# Tuning an antibody against a TF-B3 domain-containing protein

The target is a TF-B3 domain-containing protein from Malpighiales: MEQHLFTKLLSQTDTSHRLTIPVANLGDFDIPSGQHAINIEATDTTEQQWTFTLSIRRNNNPNPRPVFNGQWIRFVREKGLRAGDRIVFSRQQTEGDGVQYRIRAEREIFNIWVNVQ

The starting antibody Fv, numbered sequentially along each chain, is: VH: EVQLQESGPSLVKPSQTLSLTCSVTGDSVTRQLWSWIRKFPGNKLEYMGYISRKGKAHYHPSLKSRISITRDTSKNQHYLQLSSVTTEDTATYYCANYSGEYWGEGTLVTVSA VL: DIVLTQSPATLSVTPGDSVSLSCRASQSVDNLLHWYQQKSHESPRLLIKYATERLSGIPSRFSGSGSGTDFTLSINSVETEDFGMYFCQQTFGNTRTFGGGTKLEIK

This is the structural model for those sequences.
């Protein structure tokens, strides 16, 4: 069963540099104490595998700015994403080994969101 | 504990199809992504491709026209086929999981007339 | 394809020496760089993932450092069981590629 984690409408910066992640979803990722980054494996709608690096910068700032790096910009370029497109990030429980993350990209065409392969 | 074992012929003639089997024990073939990697003489490694948990394969672009990675969930196996082989395909072939934490023992395949 | 250049091609050392193996990428791979050991007649063994993360069961004398284009595998006080080939691998690009390897051999 797939559990929705977040949907993000992509900004220009999200498609050119890195994806800023909603802070409310940090708790869905187990980041070991004292670490500033973890690597997240996600599967897209073509079953292609991606590694995103979730980085968190605190600098004694109470408002952290979590971002995806790693293969994020390659994902954007391979899918041809642009500002105004969105991504949907979810978690799927699997038998045995537990959790699989999933990502899909969508584009609004005539008021309907369609999958971007 | 996950264990992988490659099997198949050790000698293949040029222009034929190389066919290898990876037998998986200790986990279901549908629960992980599985890869094929080969090591040429001279210690050069090439990542060939992988198969997803739902059975969709993704290949190195240079091999895409002649490679097939498939599976049989009832036998808990996945397979490599490489068509139109030449002597340049002589290598030790490994199956592994996607993360590279589990590898088979490898099998040397020689392509020779 | 992203090219990984490993140097030196061969390192001859005496057990107890400390060594550093280099891997340079033709473009940034962020931290998506991994290190494997392959001893004679064995399968590759993943030592370090994501540049710095040692896998469970790997001795603490192995460590990884670097990011972007320049990466180092360090072995503090080489033991006789450490001799063999060492490969870096990147998983940042559209293809997964390996370096050409460094042979660690006994002097």
């Amino acid at each position: 069963m797939e559990q929705h984690l977040f949907t993000k409408l992509l900004s220009q910066t999200d498609t050119s540099h890195r994806l800023t992640i909603p802070v409310a979803n940090l708790g869905d990722f187990d980041i070991p104490s004292g670490q500033h980054a973890i690597n997240i494996e996600a599967t897209d709608t073509t079953e292609q595998q991606w590694t995103f690096t979730l980085s968190i910068r605190r600098n004694n700032n109470p408002n952290p700015r979590p971002v995806f790096n790693g293969q994020w910009i390659r994902f954007v370029r391979e899918k041809g994403l642009r500002a105004g497109d969105r991504i949907v990030f979810s978690r799927q429980q699997t038998e045995g080994d537990g959790v699989q993350y999933r990502i899909r990209a969508e584009r609004e065409i005539f008021n309907i969101w369609v999958n971007v392969q | 504990e996950v264990q992988l074992q490659e099997s198949g012929p050790s000698l293949v003639k040029p222009s034929q199809t190389l066919s290898l089997t990876c037998s998986v024990t200790g986990d279901s073939v549908t629960r992980q992504l599985w890869s094929w990697i080969r090591k040429f003489p001279g210690n050069k490694l090439e990542y060939m491709g992988y198969i997803s948990r739902k059975g969709k394969a993704h290949y190195h672009p240079s091999l895409k026209s002649r490679i097939s990675i498939t599976r049989d969930t009832s036998k808990n196996q996945h397979y490599l086929q490489l068509s139109s082989v030449t002597t340049e395909d002589t290598a030790t072939y490994y199956c592994a999981n996607y993360s590279g934490e589990y590898w088979g023992e490898g099998t040397l395949v020689t392509v020779s007339a | 394809d992203i090219v990984l250049t490993q140097s030196p091609a061969t390192l001859s050392v005496t057990p107890g020496d400390s060594v550093s193996l280099s891997c340079r990428a033709s473009q940034s791979v962020d931290n998506l760089l991994h290190w494997y050991q392959q001893k004679s007649h064995e399968s590759p063994r993943l030592l370090i993932k994501y540049a710095t993360e040692r896998l469970s069961g790997i001795p603490s004398r192995f460590s990884g450092s670097g990011s972007g284009t320049d990466f180092t595998l360090s072995i503090n006080s080489v033991e006789t069981e450490d001799f063999g080939m060492y490969f870096c691998q990147q998983t940042f690009g559209n293809t997964r590629t390996f370096g050409g390897g460094t042979k660690l051999e006994i002097k």

Plausible as they may look, all structures and binding effects here are computed, not measured.

## CDR-L3 and the target's Q71

The first trial changes G to T at position 93 of the light chain, and predicted affinity is badly compromised. In the parent sequence, this CDR-L3 glycine hydrogen bonds through its backbone to the target's Q71. The variant cannot be placed reliably on the target. Perhaps the loop needs glycine's flexibility, or has no room for a branched side chain.

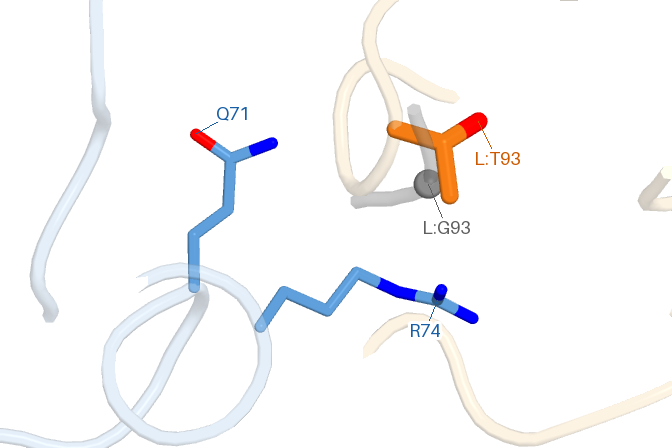
Light G to T at position 93, overlaid on the parent's pose near target Q71 and R74, with the old side chain gray, the new one orange and target residues blue. These views use one predicted model apiece and draw its polar contacts as dashes; some don't hold up in repeat predictions, and the text doesn't count them.

## CDR-H2 around the target's E47

After a change from K to H at heavy position 56, the modelled binder holds on far more loosely than the parent sequence. The lysine rests against the target's E47, while the histidine variant finds no trustworthy pose. A long, positive side chain probably suits this acidic neighbor better than a short, mostly neutral ring.

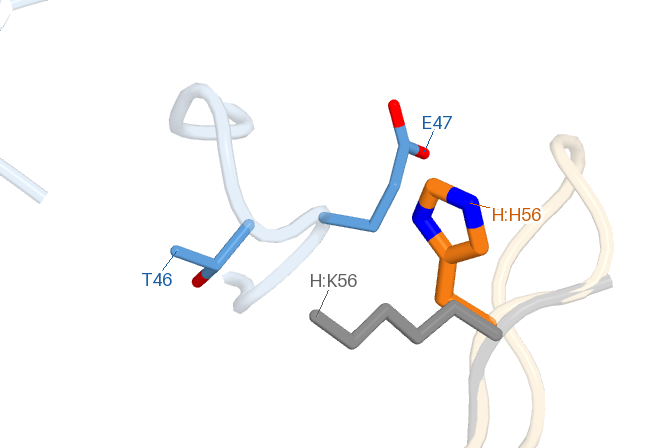
Heavy K to H at position 56, overlaid on the parent's pose near target T46 and E47.

Changing R to P at heavy position 53 sharply reduces predicted binding. Arginine lies against the target's Q100, whereas proline only grazes Q100 and E47. Proline also restricts the backbone, which may distort the loop.

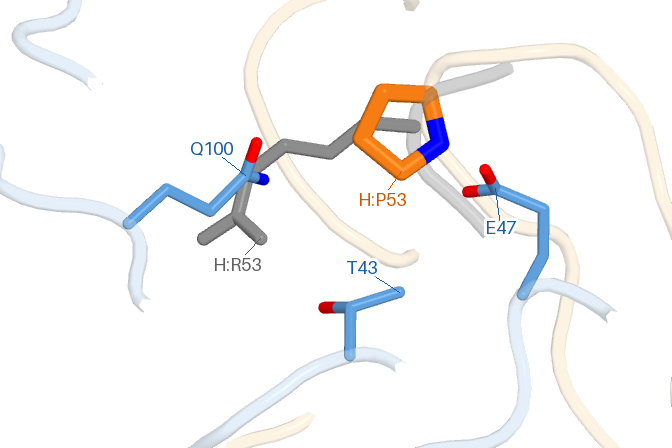
Heavy R to P at position 53, with target T43, E47 and Q100.

Substituting S to T at heavy position 52 lowers computed affinity. Serine both touches and hydrogen bonds to the target's E47, but threonine only touches it. Heavy H58 also loses its bond to the backbone of target T46, though light D30 and L32 gain some packing. The extra methyl group may push the hydroxyl out of position.

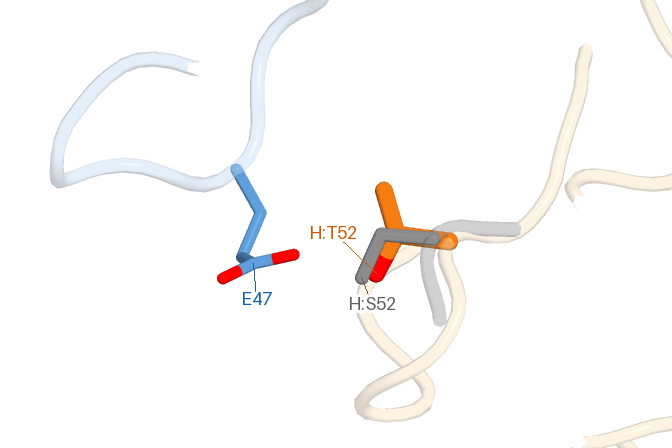
Heavy S to T at position 52, with target E47.

## CDR-H3 and CDR-L3 beside charged residues

With S to R at heavy position 99, the modelled interface is likely better than the parent's. This CDR-H3 serine has no lasting contact, but arginine reaches the target's E41, lying against it and forming a salt bridge. That seems to outweigh the loss of light Y50's hydrogen bond to E41. Meanwhile, light N94 replaces light F92 in packing against target R74. The change joins the parent sequence.

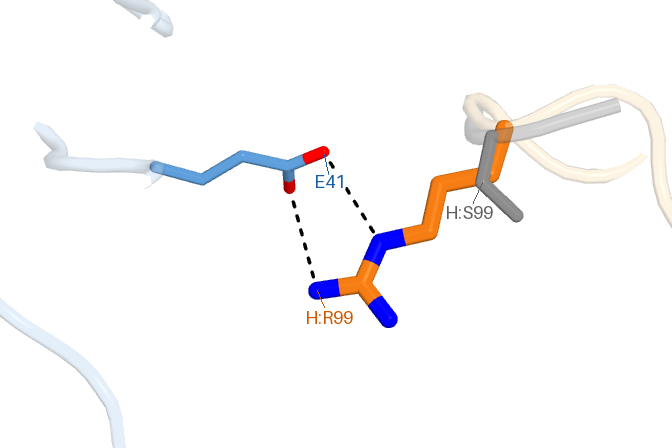
Heavy S to R at position 99, with target E41.

The binder with F to E at light position 92 is expected to bind more avidly than the parent. Phenylalanine sits against the target's G70, and its backbone hydrogen bonds to target Q71 and R74. Glutamate gives up the G70 contact, keeps both backbone bonds and adds a salt bridge to R74. The complementary charge is the likely benefit, and this change is also kept.

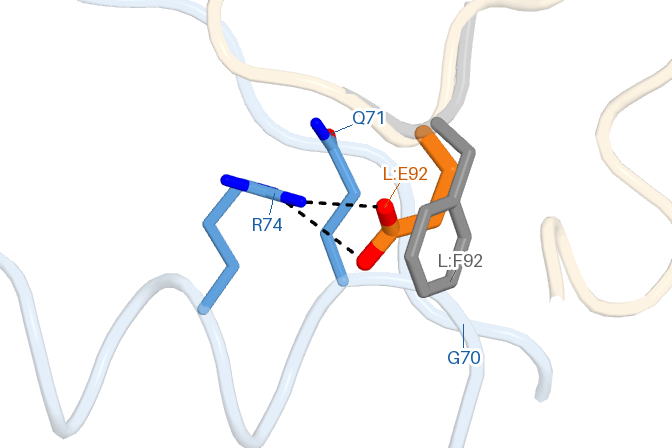
Light F to E at position 92, with target G70, Q71 and R74.

## CDR-H2 and the light chain's Y50

For K to R at heavy position 54, predicted affinity is essentially unaltered. Both residues lie against the target's E47 and form a salt bridge with it, and both sit near the like charge of target R102. Heavy H58 gains a bond to the backbone of target Q48, to no evident advantage. Lysine stays.

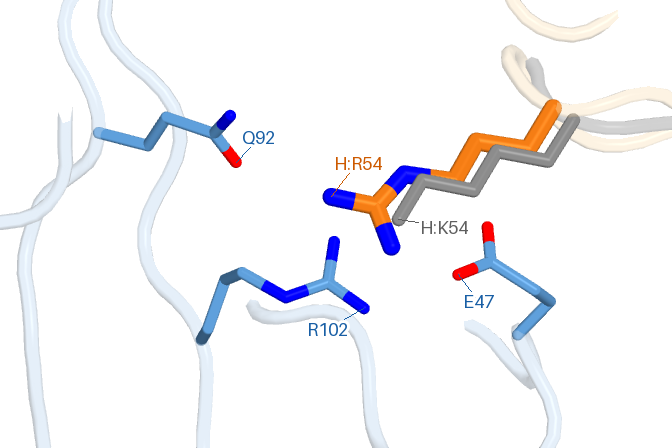
Heavy K to R at position 54, with target E47, Q92 and R102.

After R to P at heavy position 53, now tried on the updated parent, the binder is predicted to hold on more loosely. Here arginine only brushes the target's T43, E47, Q49 and Q100, and proline has no consistent contact. Heavy H58 and light Y50 even gain hydrogen bonds. The contacts hardly explain the loss, so backbone strain is again a suspect.

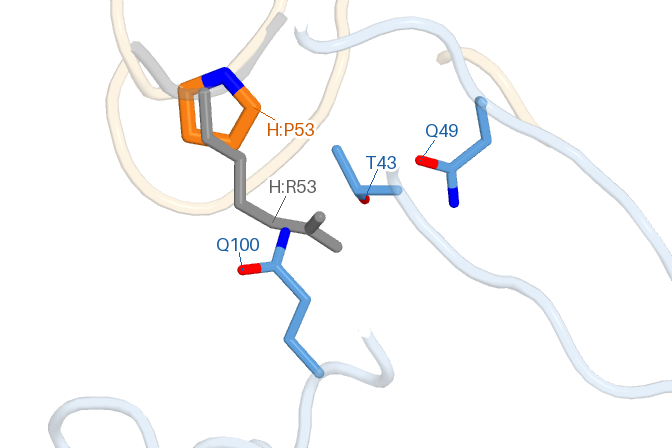
Heavy R to P at position 53, with target T43, Q49 and Q100.

Changing Y to E at light position 50, in CDR-L2, greatly reduces modelled binding. The tyrosine covers N39 and T51 on the target's strands. Glutamate touches and hydrogen bonds to N39 but loses T51. It also brings a negative charge near target E41, which may add repulsion.

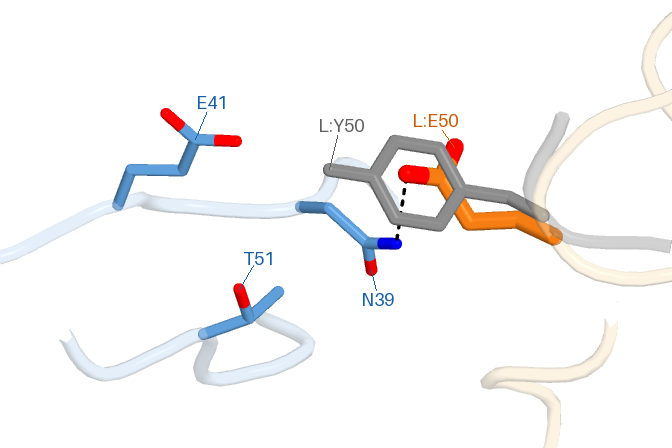
Light Y to E at position 50, with target N39, E41 and T51.

Substituting S to N at heavy position 52 cuts predicted affinity steeply. Asparagine hydrogen bonds to both the side chain and backbone of the target's E47, but lacks serine's packing against it. Together with the threonine result, this suggests that a small, close fit matters more here than additional bonds.

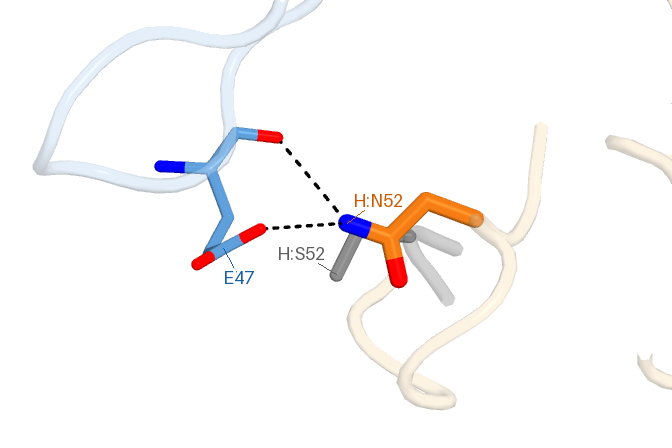
Heavy S to N at position 52, with target E47.

With Y to T at light position 50, the computed interface is likely worse than the parent's. Threonine hydrogen bonds to the target's N39 but gives up tyrosine's packing against both N39 and T51. Both replacements thus appear to miss the broad ring, and threonine may suffer less than glutamate because it is uncharged.

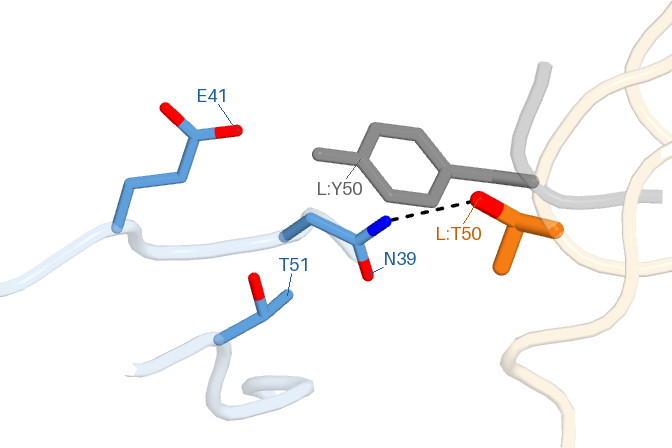
Light Y to T at position 50, with target N39, E41 and T51.

The binder with H to F at heavy position 58 should, by prediction, bind more avidly than the parent. This CDR-H2 histidine rests on the target's E47 and Q48 and hydrogen bonds to the backbone of target T46 and E47. Phenylalanine keeps only the packing, while light N94 gains a bond to target Q71. A nonpolar ring may be easier to bury against these side chains. The change is carried forward.

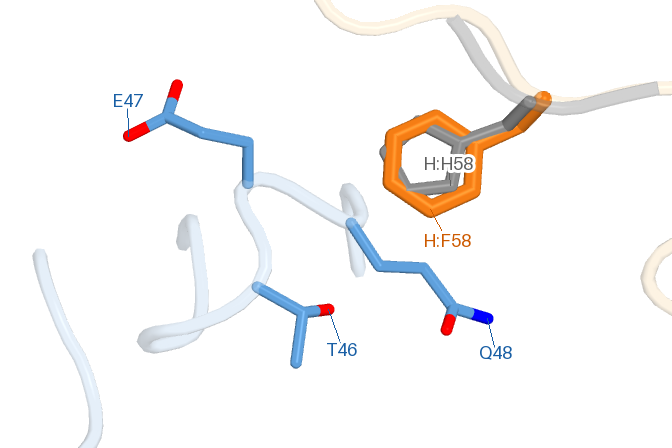
Heavy H to F at position 58, with target T46, E47 and Q48.

## Across the heavy-chain loops

For Y to P at heavy position 98, in CDR-H3, predicted affinity is severely compromised. Tyrosine leans on the target's Q49, and proline keeps no stable contact. Heavy S52 loses its bond to target E47, and heavy K56 its packing there, although heavy K54 gains a salt bridge and light Y50 a hydrogen bond. Losing the ring and constraining the loop could both contribute.

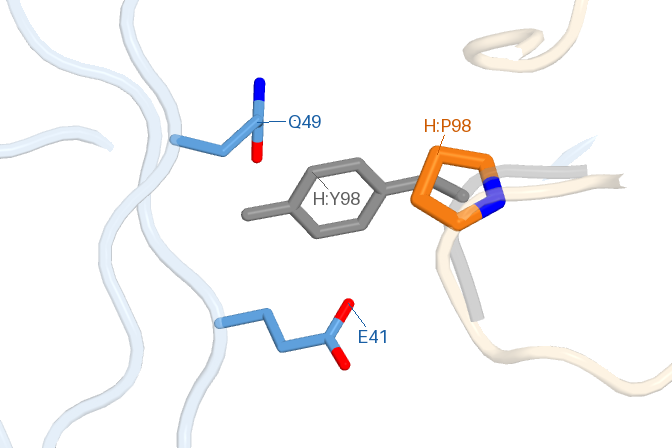
Heavy Y to P at position 98, with target E41 and Q49.

After R to K at heavy position 31, in CDR-H1, the modelled binder holds on about as tightly as the parent. The arginine forms a salt bridge with the target's E95 in the starting design, but by now only skims it, as does lysine. Swapping like charges at such a marginal contact seems to matter little, and arginine stays.

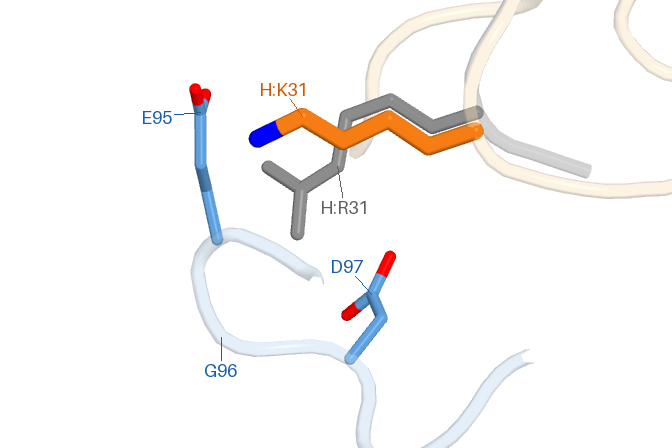
Heavy R to K at position 31, with target E95, G96 and D97.

Changing Y to W at heavy position 98 does essentially nothing to predicted binding. Tryptophan preserves the contact with the target's Q49 and extends to target E41. Light Y50 regains its bond to E41, while light N94 loses its bond to target Q71. Either aromatic ring appears to serve, and tyrosine remains.

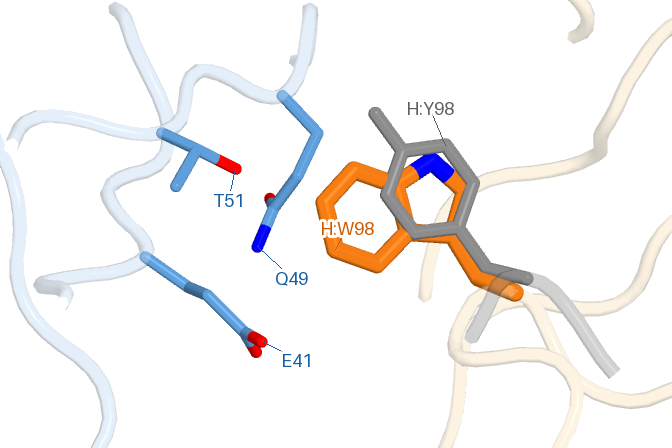
Heavy Y to W at position 98, with target E41, Q49 and T51.

Substituting K to H at heavy position 54 is neutral for computed affinity. In this parent, lysine touches the target's E47 without a salt bridge and lies near target R102. Histidine keeps the contact, adds a hydrogen bond to E47 and avoids the like-charge pairing. Why that brings no gain is unclear from the contacts, and lysine is retained.

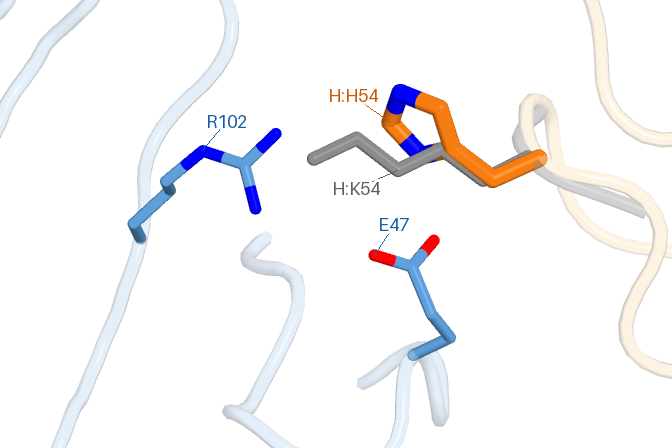
Heavy K to H at position 54, with target E47 and R102.

## What the target wants

The best design combines S to R at heavy position 99, F to E at light position 92 and H to F at heavy position 58. It is predicted to bind far better than the starting design, with a confidently modelled interface.

Its sequence is: VH: EVQLQESGPSLVKPSQTLSLTCSVTGDSVTRQLWSWIRKFPGNKLEYMGYISRKGKAFYHPSLKSRISITRDTSKNQHYLQLSSVTTEDTATYYCANYRGEYWGEGTLVTVSA VL: DIVLTQSPATLSVTPGDSVSLSCRASQSVDNLLHWYQQKSHESPRLLIKYATERLSGIPSRFSGSGSGTDFTLSINSVETEDFGMYFCQQTEGNTRTFGGGTKLEIK

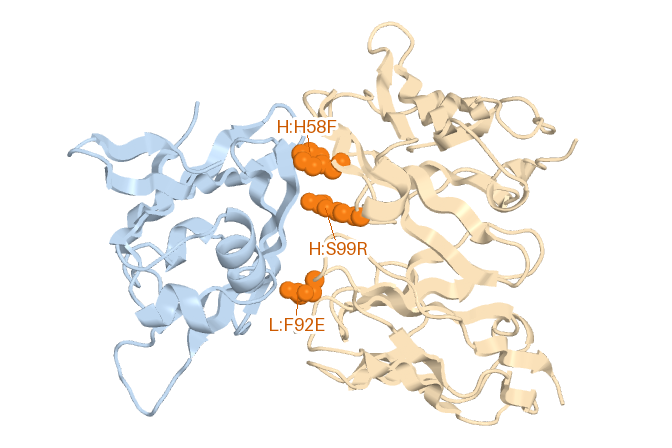
The final complex, with the target pale blue, the binder pale orange and side chains that differ from the start as orange spheres.

The predictions favor complementary charges at two sites: arginine at heavy 99 for the target's E41, and glutamate at light 92 for its R74. They also favor aromatic rings against the target's strands: phenylalanine at heavy 58 on E47 and Q48, tyrosine or tryptophan at heavy 98 on Q49, and tyrosine at light 50 on N39 and T51.

Around target E47, the models prefer a small serine at heavy 52 and lysine over histidine at heavy 56. Near target Q71, they prefer glycine over threonine at light 93. There is more freedom at heavy 54, which accepts K, R or H, and at heavy 31, which accepts R or K.

The predictions argue against proline at heavy 53 or 98, extra bulk at heavy 52, and trading the ring at light 50 for a smaller polar or acidic side chain, even one that makes a new hydrogen bond.